# Substitutions in a nanobody directed at a PRC-barrel protein

The target was a PRC-barrel domain-containing protein from Eubacteriales.

Target sequence: MRIGDMKHKEVINTIDGSRLGYVCDVEIDWTTGRVKTLIIPGPSKMMGLFGRELEYVVPWSNIKKVGEDIILVELATEEFLQEAKF

Starting nanobody, numbered sequentially along the chain: EVQLVESGGGLVQPGGSLRLSCAASGFLLRDKIMSWVRQAPGKGLEWIGRIFPNGSTSYNPSLKSLVTISRDNSKNTLYLQMNSLRAEDTATYYCAKLQIGLDSDGYPYAEYYWGQGTTVTVSS

The two are predicted to dock like this:
């Protein structure tokens, strides 16, 4: 599977049923060559006044299942929201 | 019921320091992204910074050296430490709580709950 194939899978949080969207980037551990996290764009800001955009940073260990069309994750609500890196 | 009550504002001399407080009720501060924002008289809102549940902070680059956001989770209180104050820091200061809602299609969206604000005046 190519990393680009993940962009076609919708990420769904099993805790609250929320549809987080699609993977836009990944972090890789260069020492092992393994994927550390999936990056999904966070919710849109209402006014755009509050700093950089937010994104979901999902550790690989929080993935429950990778299906053909869906990635299931378990995230506490705002625990995994972080400031986007550019 | 979510409530945010800012305090600690007042008159301070240029070059002085001040710590503002934001007492939260109806939710646990440790679980939420919290922000400080200010509005100078006759001007728009200016974002100061925010603190994430894991304790990390980010700041408006123009204010980064002058402010520090912290919290005391046992008191459910958010703080803004301001140093080297200038007349241009005269403003009403608000804390804000990020709320993630879900729309009817299940997509998350961001909204903010605001406190009533506390006024800081920097004047000789």
């Amino acid at each position: 599977m190519r990393i680009g194939d993940m962009k076609h899978k919708e990420v769904i949080n099993t805790i609250d049923g929320s549809r987080l969207g699609y993977v836009c980037d990944v972090e890789i551990d260069w020492t092992t060559g393994r994927v550390k996290t999936l990056i999904i764009p966070g919710p849109s800001k209402m006014m755009g006044l509050f700093g950089r955009e937010l994104e979901y940073v999902v550790p690989w260990s929080n993935i429950k299942k990778v299906g053909e069309d869906i990635i299931l994750v378990e995230l506490a609500t705002e625990e995994f929201l972080q400031e986007a890196k550019f | 019921e979510v409530q945010l009550v800012e305090s600690g504002g007042g008159l301070v001399q240029p070059g002085g320091s001040l710590r503002l407080s934001c007492a939260a009720s109806g939710f646990l501060l440790r679980d939420k992204i919290m922000s400080w924002v200010r509005q100078a008289p006759g001007k728009g809102l200016e974002w100061i910074g925010r603190i994430f549940p894991n304790g990390s902070t980010s700041y408006n680059p123009s204010l980064k050296s002058l402010v520090t956001i912290s919290r005391d989770n046992s008191k459910n209180t958010l703080y803004l430490q301001m140093n080297s104050l200038r007349a241009e820091d005269t403003a009403t200061y608000y804390c804000a709580k990020l709320q993630i809602g879900l729309d009817s299609d299940g997509y998350p969206y961001a909204e903010y709950y605001w406190g009533q604000g506390t006024t800081v005046t920097v004047s000789s």

All structures and effects on binding described here were computed, and none was tested by experiment.

## Candidate 1: P53Y

The P53Y variant showed essentially unchanged predicted binding. Pro53, in the binder's CDR2, had only grazed target Glu78. Tyrosine lay against target Glu78 and Glu79 and formed hydrogen bonds to the backbone of both and of Leu81. The contacts did not explain why this fuller engagement brought no benefit, and the starting design remained the reference.

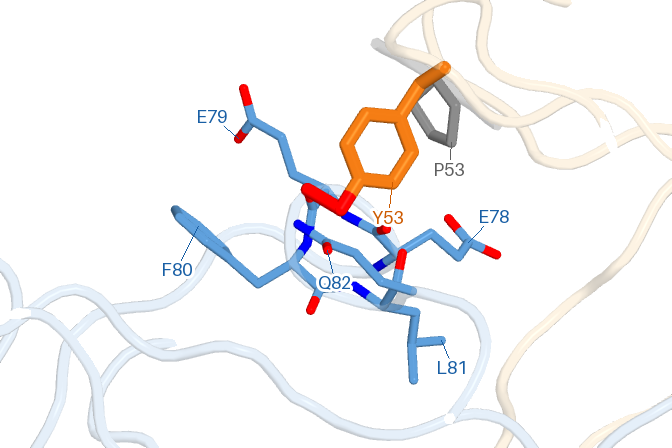
P53Y beside target Glu78, Glu79 and Leu81, with the old side chain in gray, the new one in orange and target residues in blue. These views use one predicted model apiece and draw its polar contacts as dashes; some don't hold up in repeat predictions, and the text doesn't count them.

## Candidate 2: G106Y

Introduced into CDR3, G106Y was a predicted improvement for binding. Glycine had held target Arg19 through a hydrogen bond between backbones. Tyrosine kept that bond and added packing against target Gly17 and Arg19, although binder Asp105 lost its own backbone hydrogen bond to that arginine. The surface covered by the ring probably outweighed the loss. This candidate became the reference.

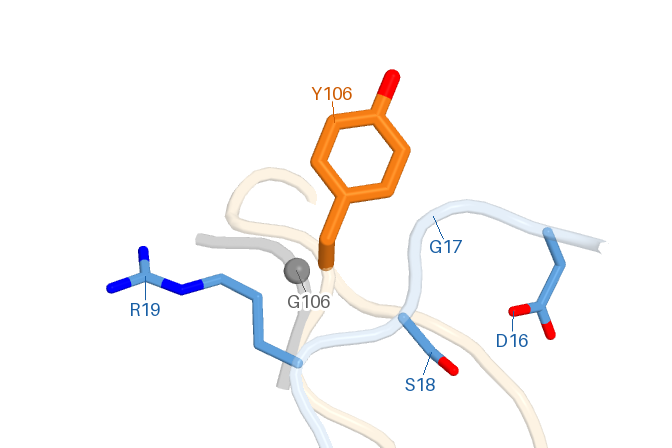
G106Y beside the target segment from Asp16 to Arg19.

## Candidate 3: D105T

Once D105T was in the sequence, computed affinity was lower. Aspartate and threonine alike made only marginal contact with target Arg19 from this CDR3 position, and elsewhere binder Arg50 gained packing against target Leu54. These contacts offered no clear reason for the decline. Asp105 was retained.

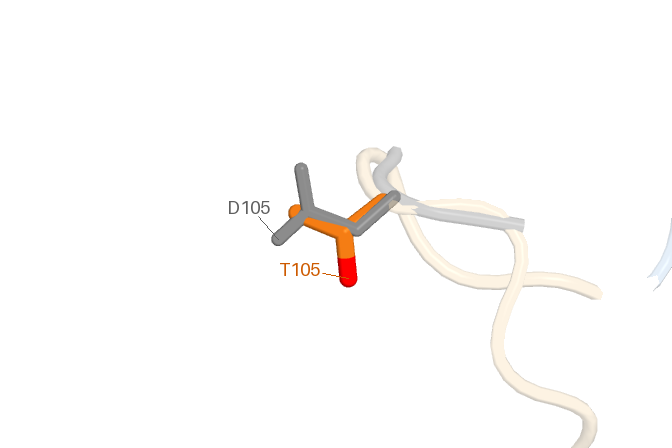
D105T, with no target residue near enough to be drawn.

## Candidate 4: D105E

The D105E variant was predicted to bind about as well as the reference. Glutamate preserved the negative charge and added one methylene group, yet still only brushed target Arg19. Similar chemistry at the margin of the interface plausibly accounted for the similar result, and the substitution was not adopted.

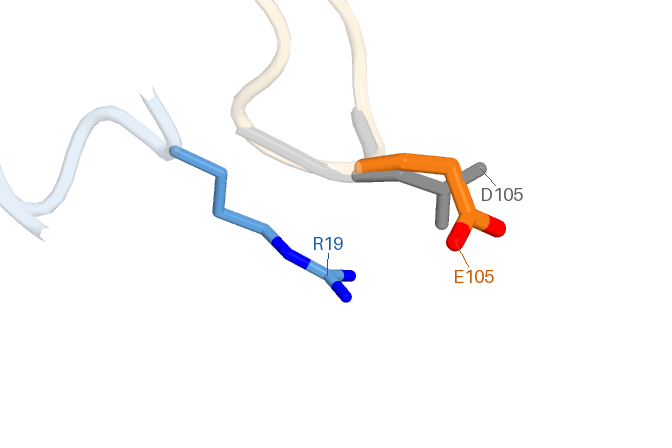
D105E near target Arg19.

## Candidate 5: S35I + Y106S + A110V

Together, S35I + Y106S + A110V were a setback for modelled binding. In CDR1, Ser35 had rested against target Phe50, which isoleucine scarcely reached. In CDR3, Ser106 kept the backbone bond and packing with target Arg19 but lost Gly17, while Val110 made firmer contact with target Pro43 than alanine had. The losses may have outweighed that gain, but no single substitution could be blamed. The reference stood.

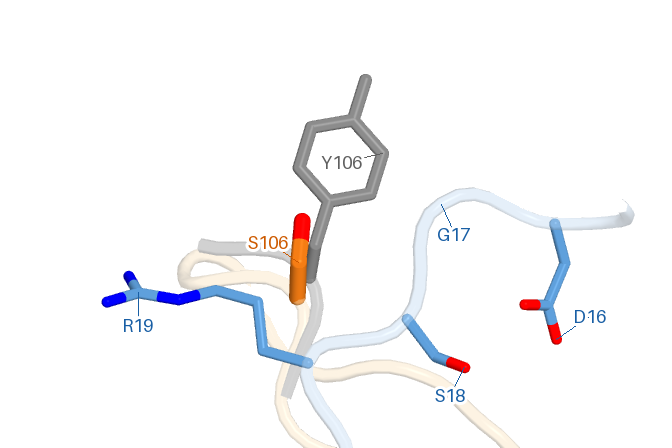
Y106S beside target Asp16, Gly17, Ser18 and Arg19.

## Candidate 6: D31R + Y106Q + Y112L

With D31R + Y106Q + Y112L in place, expected affinity was about the same. In CDR1, Arg31 exchanged the aspartate's faint contact with target Glu78 for a salt bridge to Glu79. In CDR3, Gln106 held target Arg19 but gave up Gly17, and Leu112 largely lost the tyrosine's packing against target Phe50. The new charge pair may have offset the reduced packing. None of these changes was carried forward.

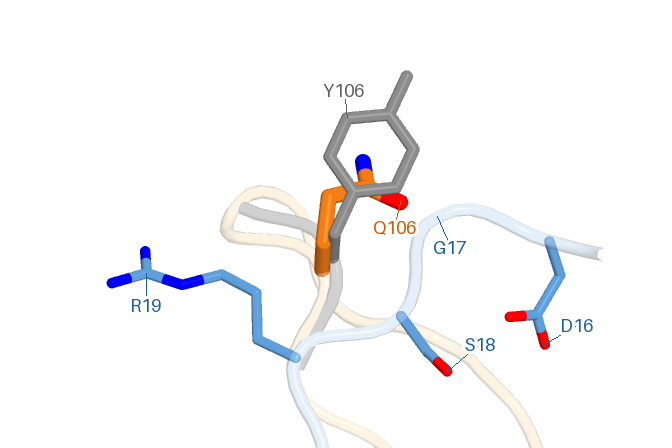
Y106Q alongside target residues Asp16 to Arg19.

## Candidate 7: I33D

The I33D variant showed much poorer predicted binding and was set aside. Ile33 of CDR1 had packed against target Leu81, whereas the variant could not be placed on the target with confidence. A likely reason was that a carboxylate gives up favorable hydration when it meets a leucine and receives no polar partner in return.

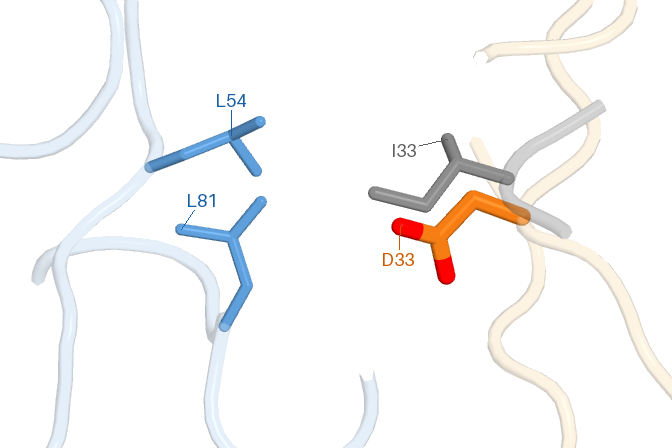
I33D with target Leu54 and Leu81.

## Candidate 8: F52P + Y106F + Y112H

The combination F52P + Y106F + Y112H was a severe predicted setback and yielded no reliable binding geometry. In the reference, which was kept, binder Phe52 had covered target Leu54, Gln82 and Glu83, binder Tyr106 had engaged Gly17 and Arg19, and binder Tyr112 had met Phe50. Proline removed an aromatic ring and may have distorted CDR2, while histidine offered a smaller, more polar ring. The individual effects could not be separated.

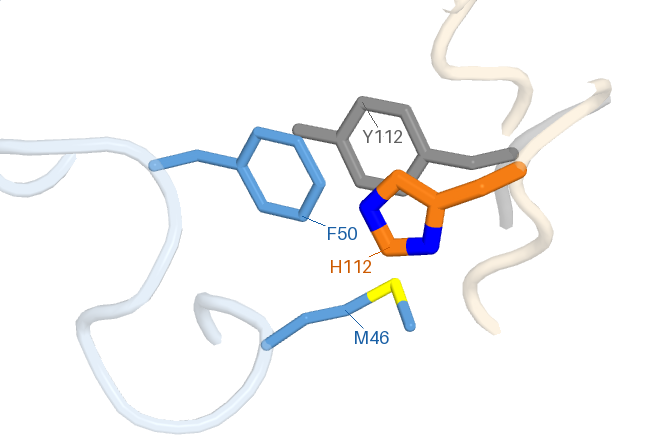
Y112H near target Met46 and Phe50, with the variant superimposed on the reference pose.

## Candidate 9: I100K

Once I100K was in CDR3, computed affinity was far lower. Ile100 had lain against target Thr77, Glu78 and Leu81, with a backbone hydrogen bond to Glu78. The lysine variant had no trustworthy pose. Despite the nearby acid, this site appeared to suit a branched hydrocarbon better than a flexible cation, and isoleucine stayed.

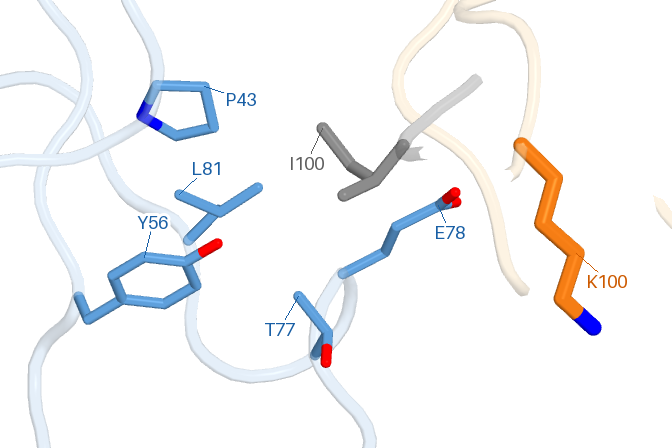
I100K overlaid on the reference pose, among target Pro43, Tyr56, Thr77, Glu78 and Leu81.

## Candidate 10: F52Y

The F52Y variant showed no appreciable change in predicted binding. From CDR2, tyrosine covered target Leu54, Gln82 and Glu83 just as phenylalanine had. The shared ring seemed to supply the interaction, since the added hydroxyl found no hydrogen-bond partner on the target. The reference kept Phe52.

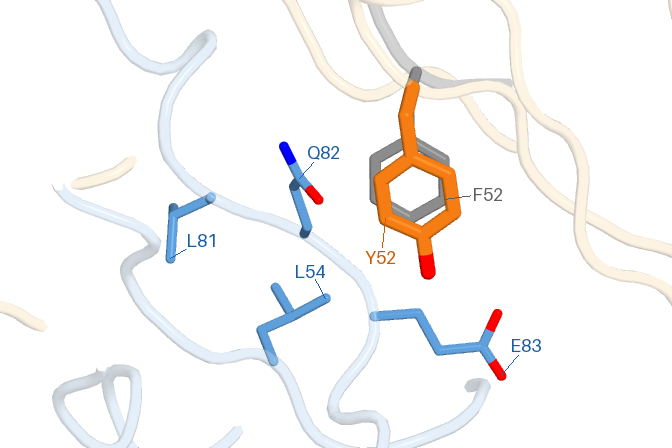
F52Y beside target Leu54, Leu81, Gln82 and Glu83.

## Candidate 11: R50E + D105N + A110E

Introduced together, R50E + D105N + A110E improved modelled binding. Arg50 of CDR2 had formed hydrogen bonds to the backbone of target Phe50 and Arg52. Glu50 instead packed against that arginine and made a salt bridge with it. In CDR3, where Ala110 had only skimmed the target, Glu110 also paired with target Arg52, lay against Pro43 and Lys45, and bonded to Ser44 backbone to backbone. Binder Asn105 remained peripheral.

Elsewhere, binder Trp47 gained contact with target Arg52, binder Ile100 with Pro43, and binder Pro108 a backbone bond with Ser44, while framework Trp114 left target Phe50. Replacing a like charge near target Arg52 with opposite charges was a plausible source of the gain, although no substitution was tested alone. All three entered the new reference.

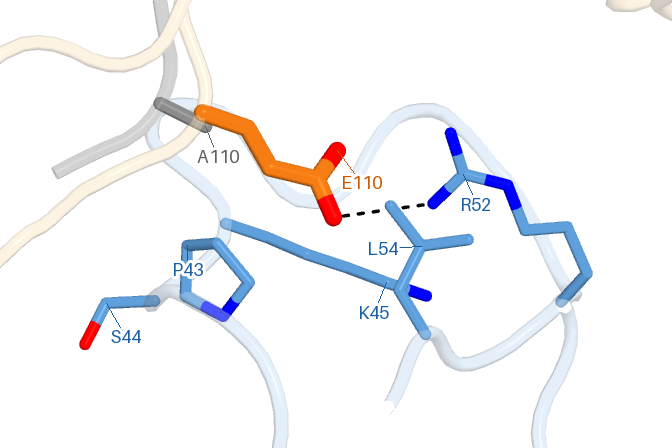
A110E among target Pro43, Ser44, Lys45, Arg52 and Leu54.

## Candidate 12: F52W + Y106R + Y107P

With F52W + Y106R + Y107P in the sequence, predicted affinity fell sharply, and no dependable complex emerged. Binder Tyr106 and Tyr107 had both packed against and hydrogen-bonded to target Arg19. Arginine could have repelled that residue, proline removed a phenolic side chain and constrained the loop, and tryptophan may have been too bulky beside target Leu54. Any of these could have contributed, and none was kept.

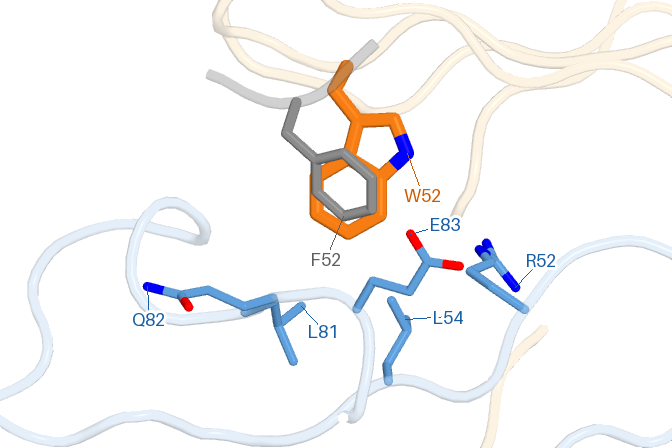
F52W with target Arg52, Leu54 and Leu81 to Glu83.

## Candidate 13: E50Q + L98F + P108D

The E50Q + L98F + P108D variant showed far poorer computed binding. Binder Gln50 lost the salt bridge to target Arg52, as did binder Glu110, and CDR3 lost packing against target Asp16 and Gly17.

There were gains as well. Binder Phe98 pressed against target Leu54, Glu78 and Leu81 where leucine had made little contact, binder Phe52 reached Leu81, and binder Asp108 added a hydrogen bond to target Tyr56 while preserving the proline's contacts. The result suggested, without isolating the cause, that the salt bridges mattered more than these additions. The reference was unchanged.

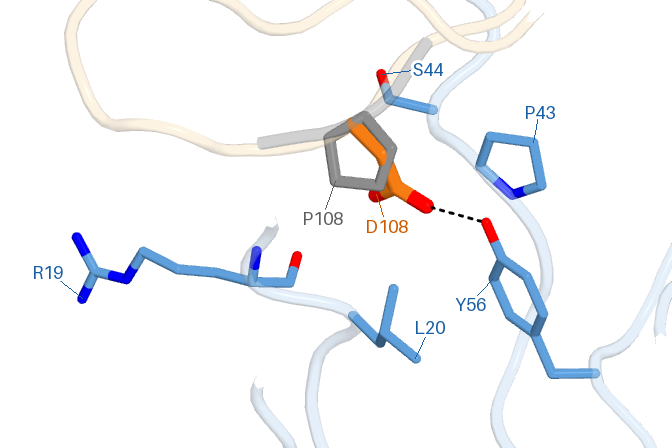
P108D near target Arg19, Leu20, Pro43, Ser44 and Tyr56.

## Candidate 14: P53N

In this binder, P53N was a neutral change for predicted binding. Proline had lightly touched target Glu79, and asparagine made similarly tenuous contact with Glu78 and Glu79. Its amide formed no hydrogen bond to either, consistent with the lack of effect, so Pro53 remained.

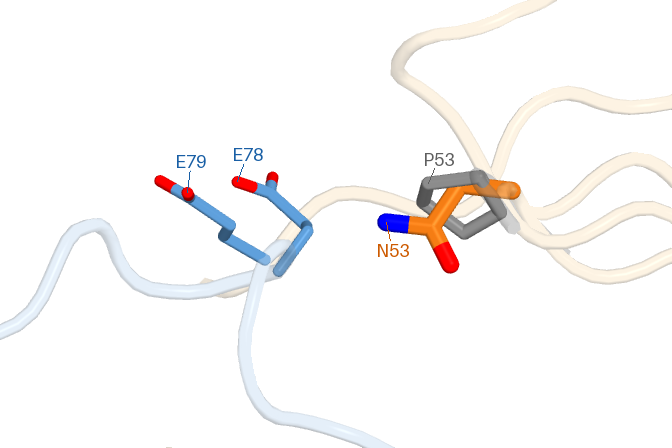
P53N beside target Glu78 and Glu79.

## Candidate 15: Y112D

Once Y112D was present, expected affinity was much lower, and the binding pose became uncertain. Tyr112 of CDR3 had packed against target Phe50 and, in this reference, also hydrogen-bonded to Arg52. Aspartate might have seemed a match for the arginine, but it was probably too short and too polar to replace a ring lying against phenylalanine. Tyrosine was retained.

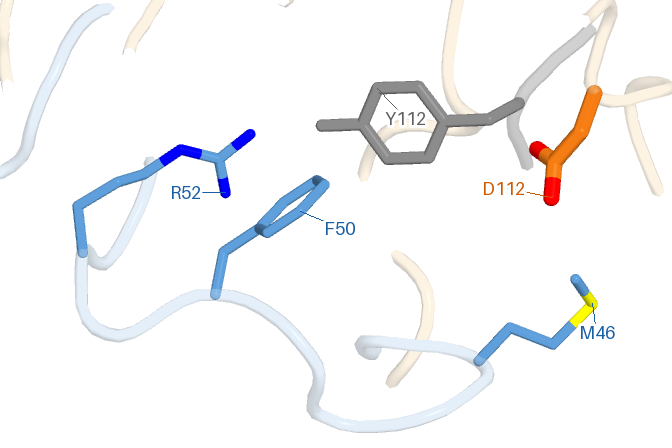
Y112D placed on the reference pose, near target Met46, Phe50 and Arg52.

## Candidate 16: Y106W

The Y106W variant showed about the same modelled binding. Tryptophan reproduced the tyrosine's packing against target Gly17 and Arg19, along with the backbone bond to Arg19. Either aromatic side chain appeared sufficient for this patch, and the larger one was not adopted.

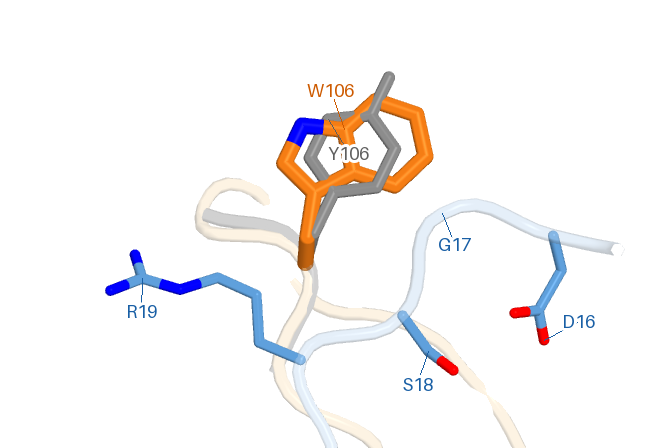
Y106W next to target Asp16, Gly17, Ser18 and Arg19.

## Candidate 17: F52I

Introduced into CDR2, F52I was a major setback for predicted binding. Isoleucine contacted target Arg52 in place of Leu54, Gln82 and Glu83. Binder Ser58 lost its hydrogen bond to target Glu83, and framework Leu45 and Trp47 lost packing against target Leu49 and Arg52, respectively. New contacts from binder Ile33, Glu50 and Glu110 did not compensate. The site seemed to require the reach and flat shape of a ring beyond simple hydrophobicity, and Phe52 stayed.

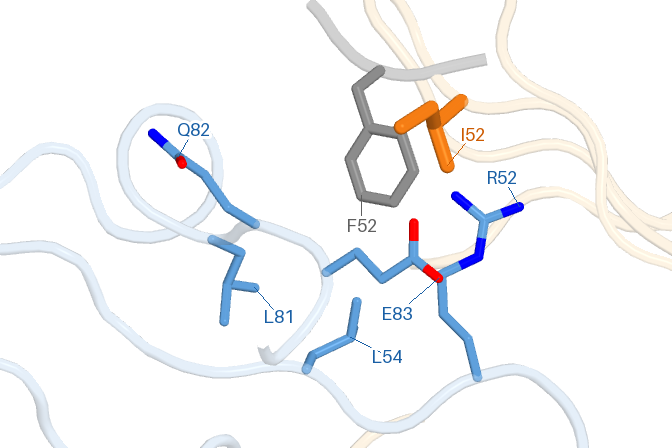
F52I among target Arg52, Leu54, Leu81, Gln82 and Glu83.

## Candidate 18: P53V

Once P53V was in the sequence, computed affinity was higher. Valine settled against target Glu78 and Glu79, where proline had made only glancing contact. Binder Ile33 also gained a backbone hydrogen bond to target Glu78, and binder Glu110 gained packing against target Leu54. Asparagine had been neutral here, as had the larger tyrosine in an earlier background, so a compact nonpolar group may have allowed the neighboring residues to seat better. This candidate became the reference.

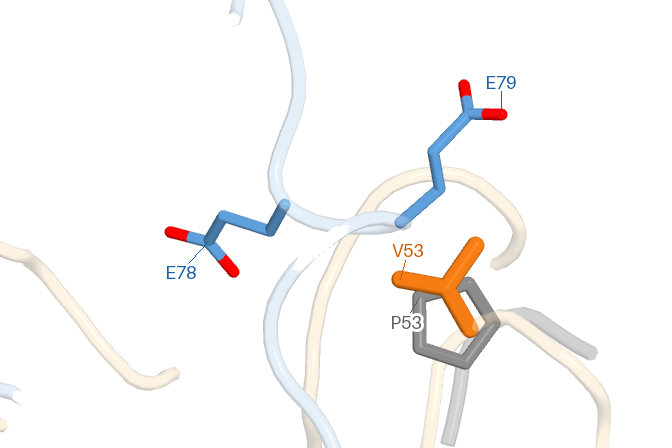
P53V beside target Glu78 and Glu79.

## Candidate 19: D31H + Y107E + Y109T

The D31H + Y107E + Y109T variant showed poorer predicted binding. Binder Glu107 traded the tyrosine's packing and hydrogen bond with target Arg19 for salt bridges to Arg19 and Lys45. Binder Thr109 gave up most of the ring's contact with target Ser44 and Met46, and His31 of CDR1 stayed marginal.

Elsewhere, binder Ile100 shifted from target Pro43 to Glu78 and binder Asn105 gained a backbone bond to Arg19, but binder Ile33 lost its bond to Glu78 and framework Leu45 left target Leu49. The new charge pairs apparently did not repay the combined losses, and the candidate was dropped.

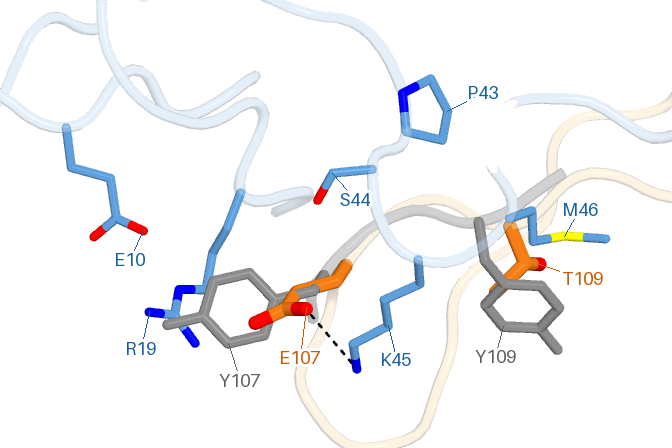
Y107E + Y109T near target Arg19, Ser44, Lys45 and Met46.

## The resulting design

The best design overall was candidate 18, carrying R50E + P53V + D105N + G106Y + A110E. Its predicted binding was far better than that of the starting nanobody, and its interface was modelled with moderate confidence.

Final sequence: EVQLVESGGGLVQPGGSLRLSCAASGFLLRDKIMSWVRQAPGKGLEWIGEIFVNGSTSYNPSLKSLVTISRDNSKNTLYLQMNSLRAEDTATYYCAKLQIGLDSNYYPYEEYYWGQGTTVTVSS

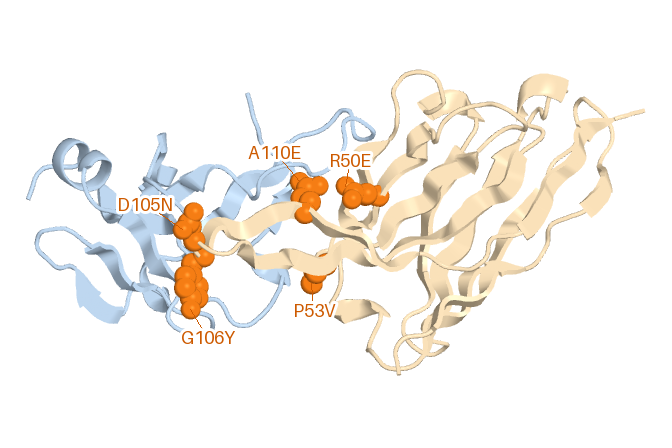
The whole final complex, with the target in pale blue, the binder in pale orange and side chains that differ from the start as orange spheres.

## What the target asked of a binder

The predictions favored acidic side chains at binder positions 50 and 110, both paired with target Arg52, although this evidence came from combined substitutions. They also favored phenylalanine or tyrosine at binder position 52 against target Leu54, Gln82 and Glu83, tyrosine or tryptophan at 106 against target Gly17 and Arg19, and tyrosine at 112 against target Phe50. Isoleucines at binder positions 33 and 100 suited target Leu81, and valine at 53 suited target Glu78 and Glu79. Less directly, the results supported keeping binder Tyr107 and Tyr109.

The changes to avoid, by these predictions, were charged residues at the binder's packing positions 33, 100 and 112, loss of the ring at 52, threonine at 105, and probably loss of the acid at 50. Additional hydrogen bonds or salt bridges did not guarantee a gain. The models favored complementary charge around target Arg52 with the surrounding aromatic and aliphatic packing largely preserved.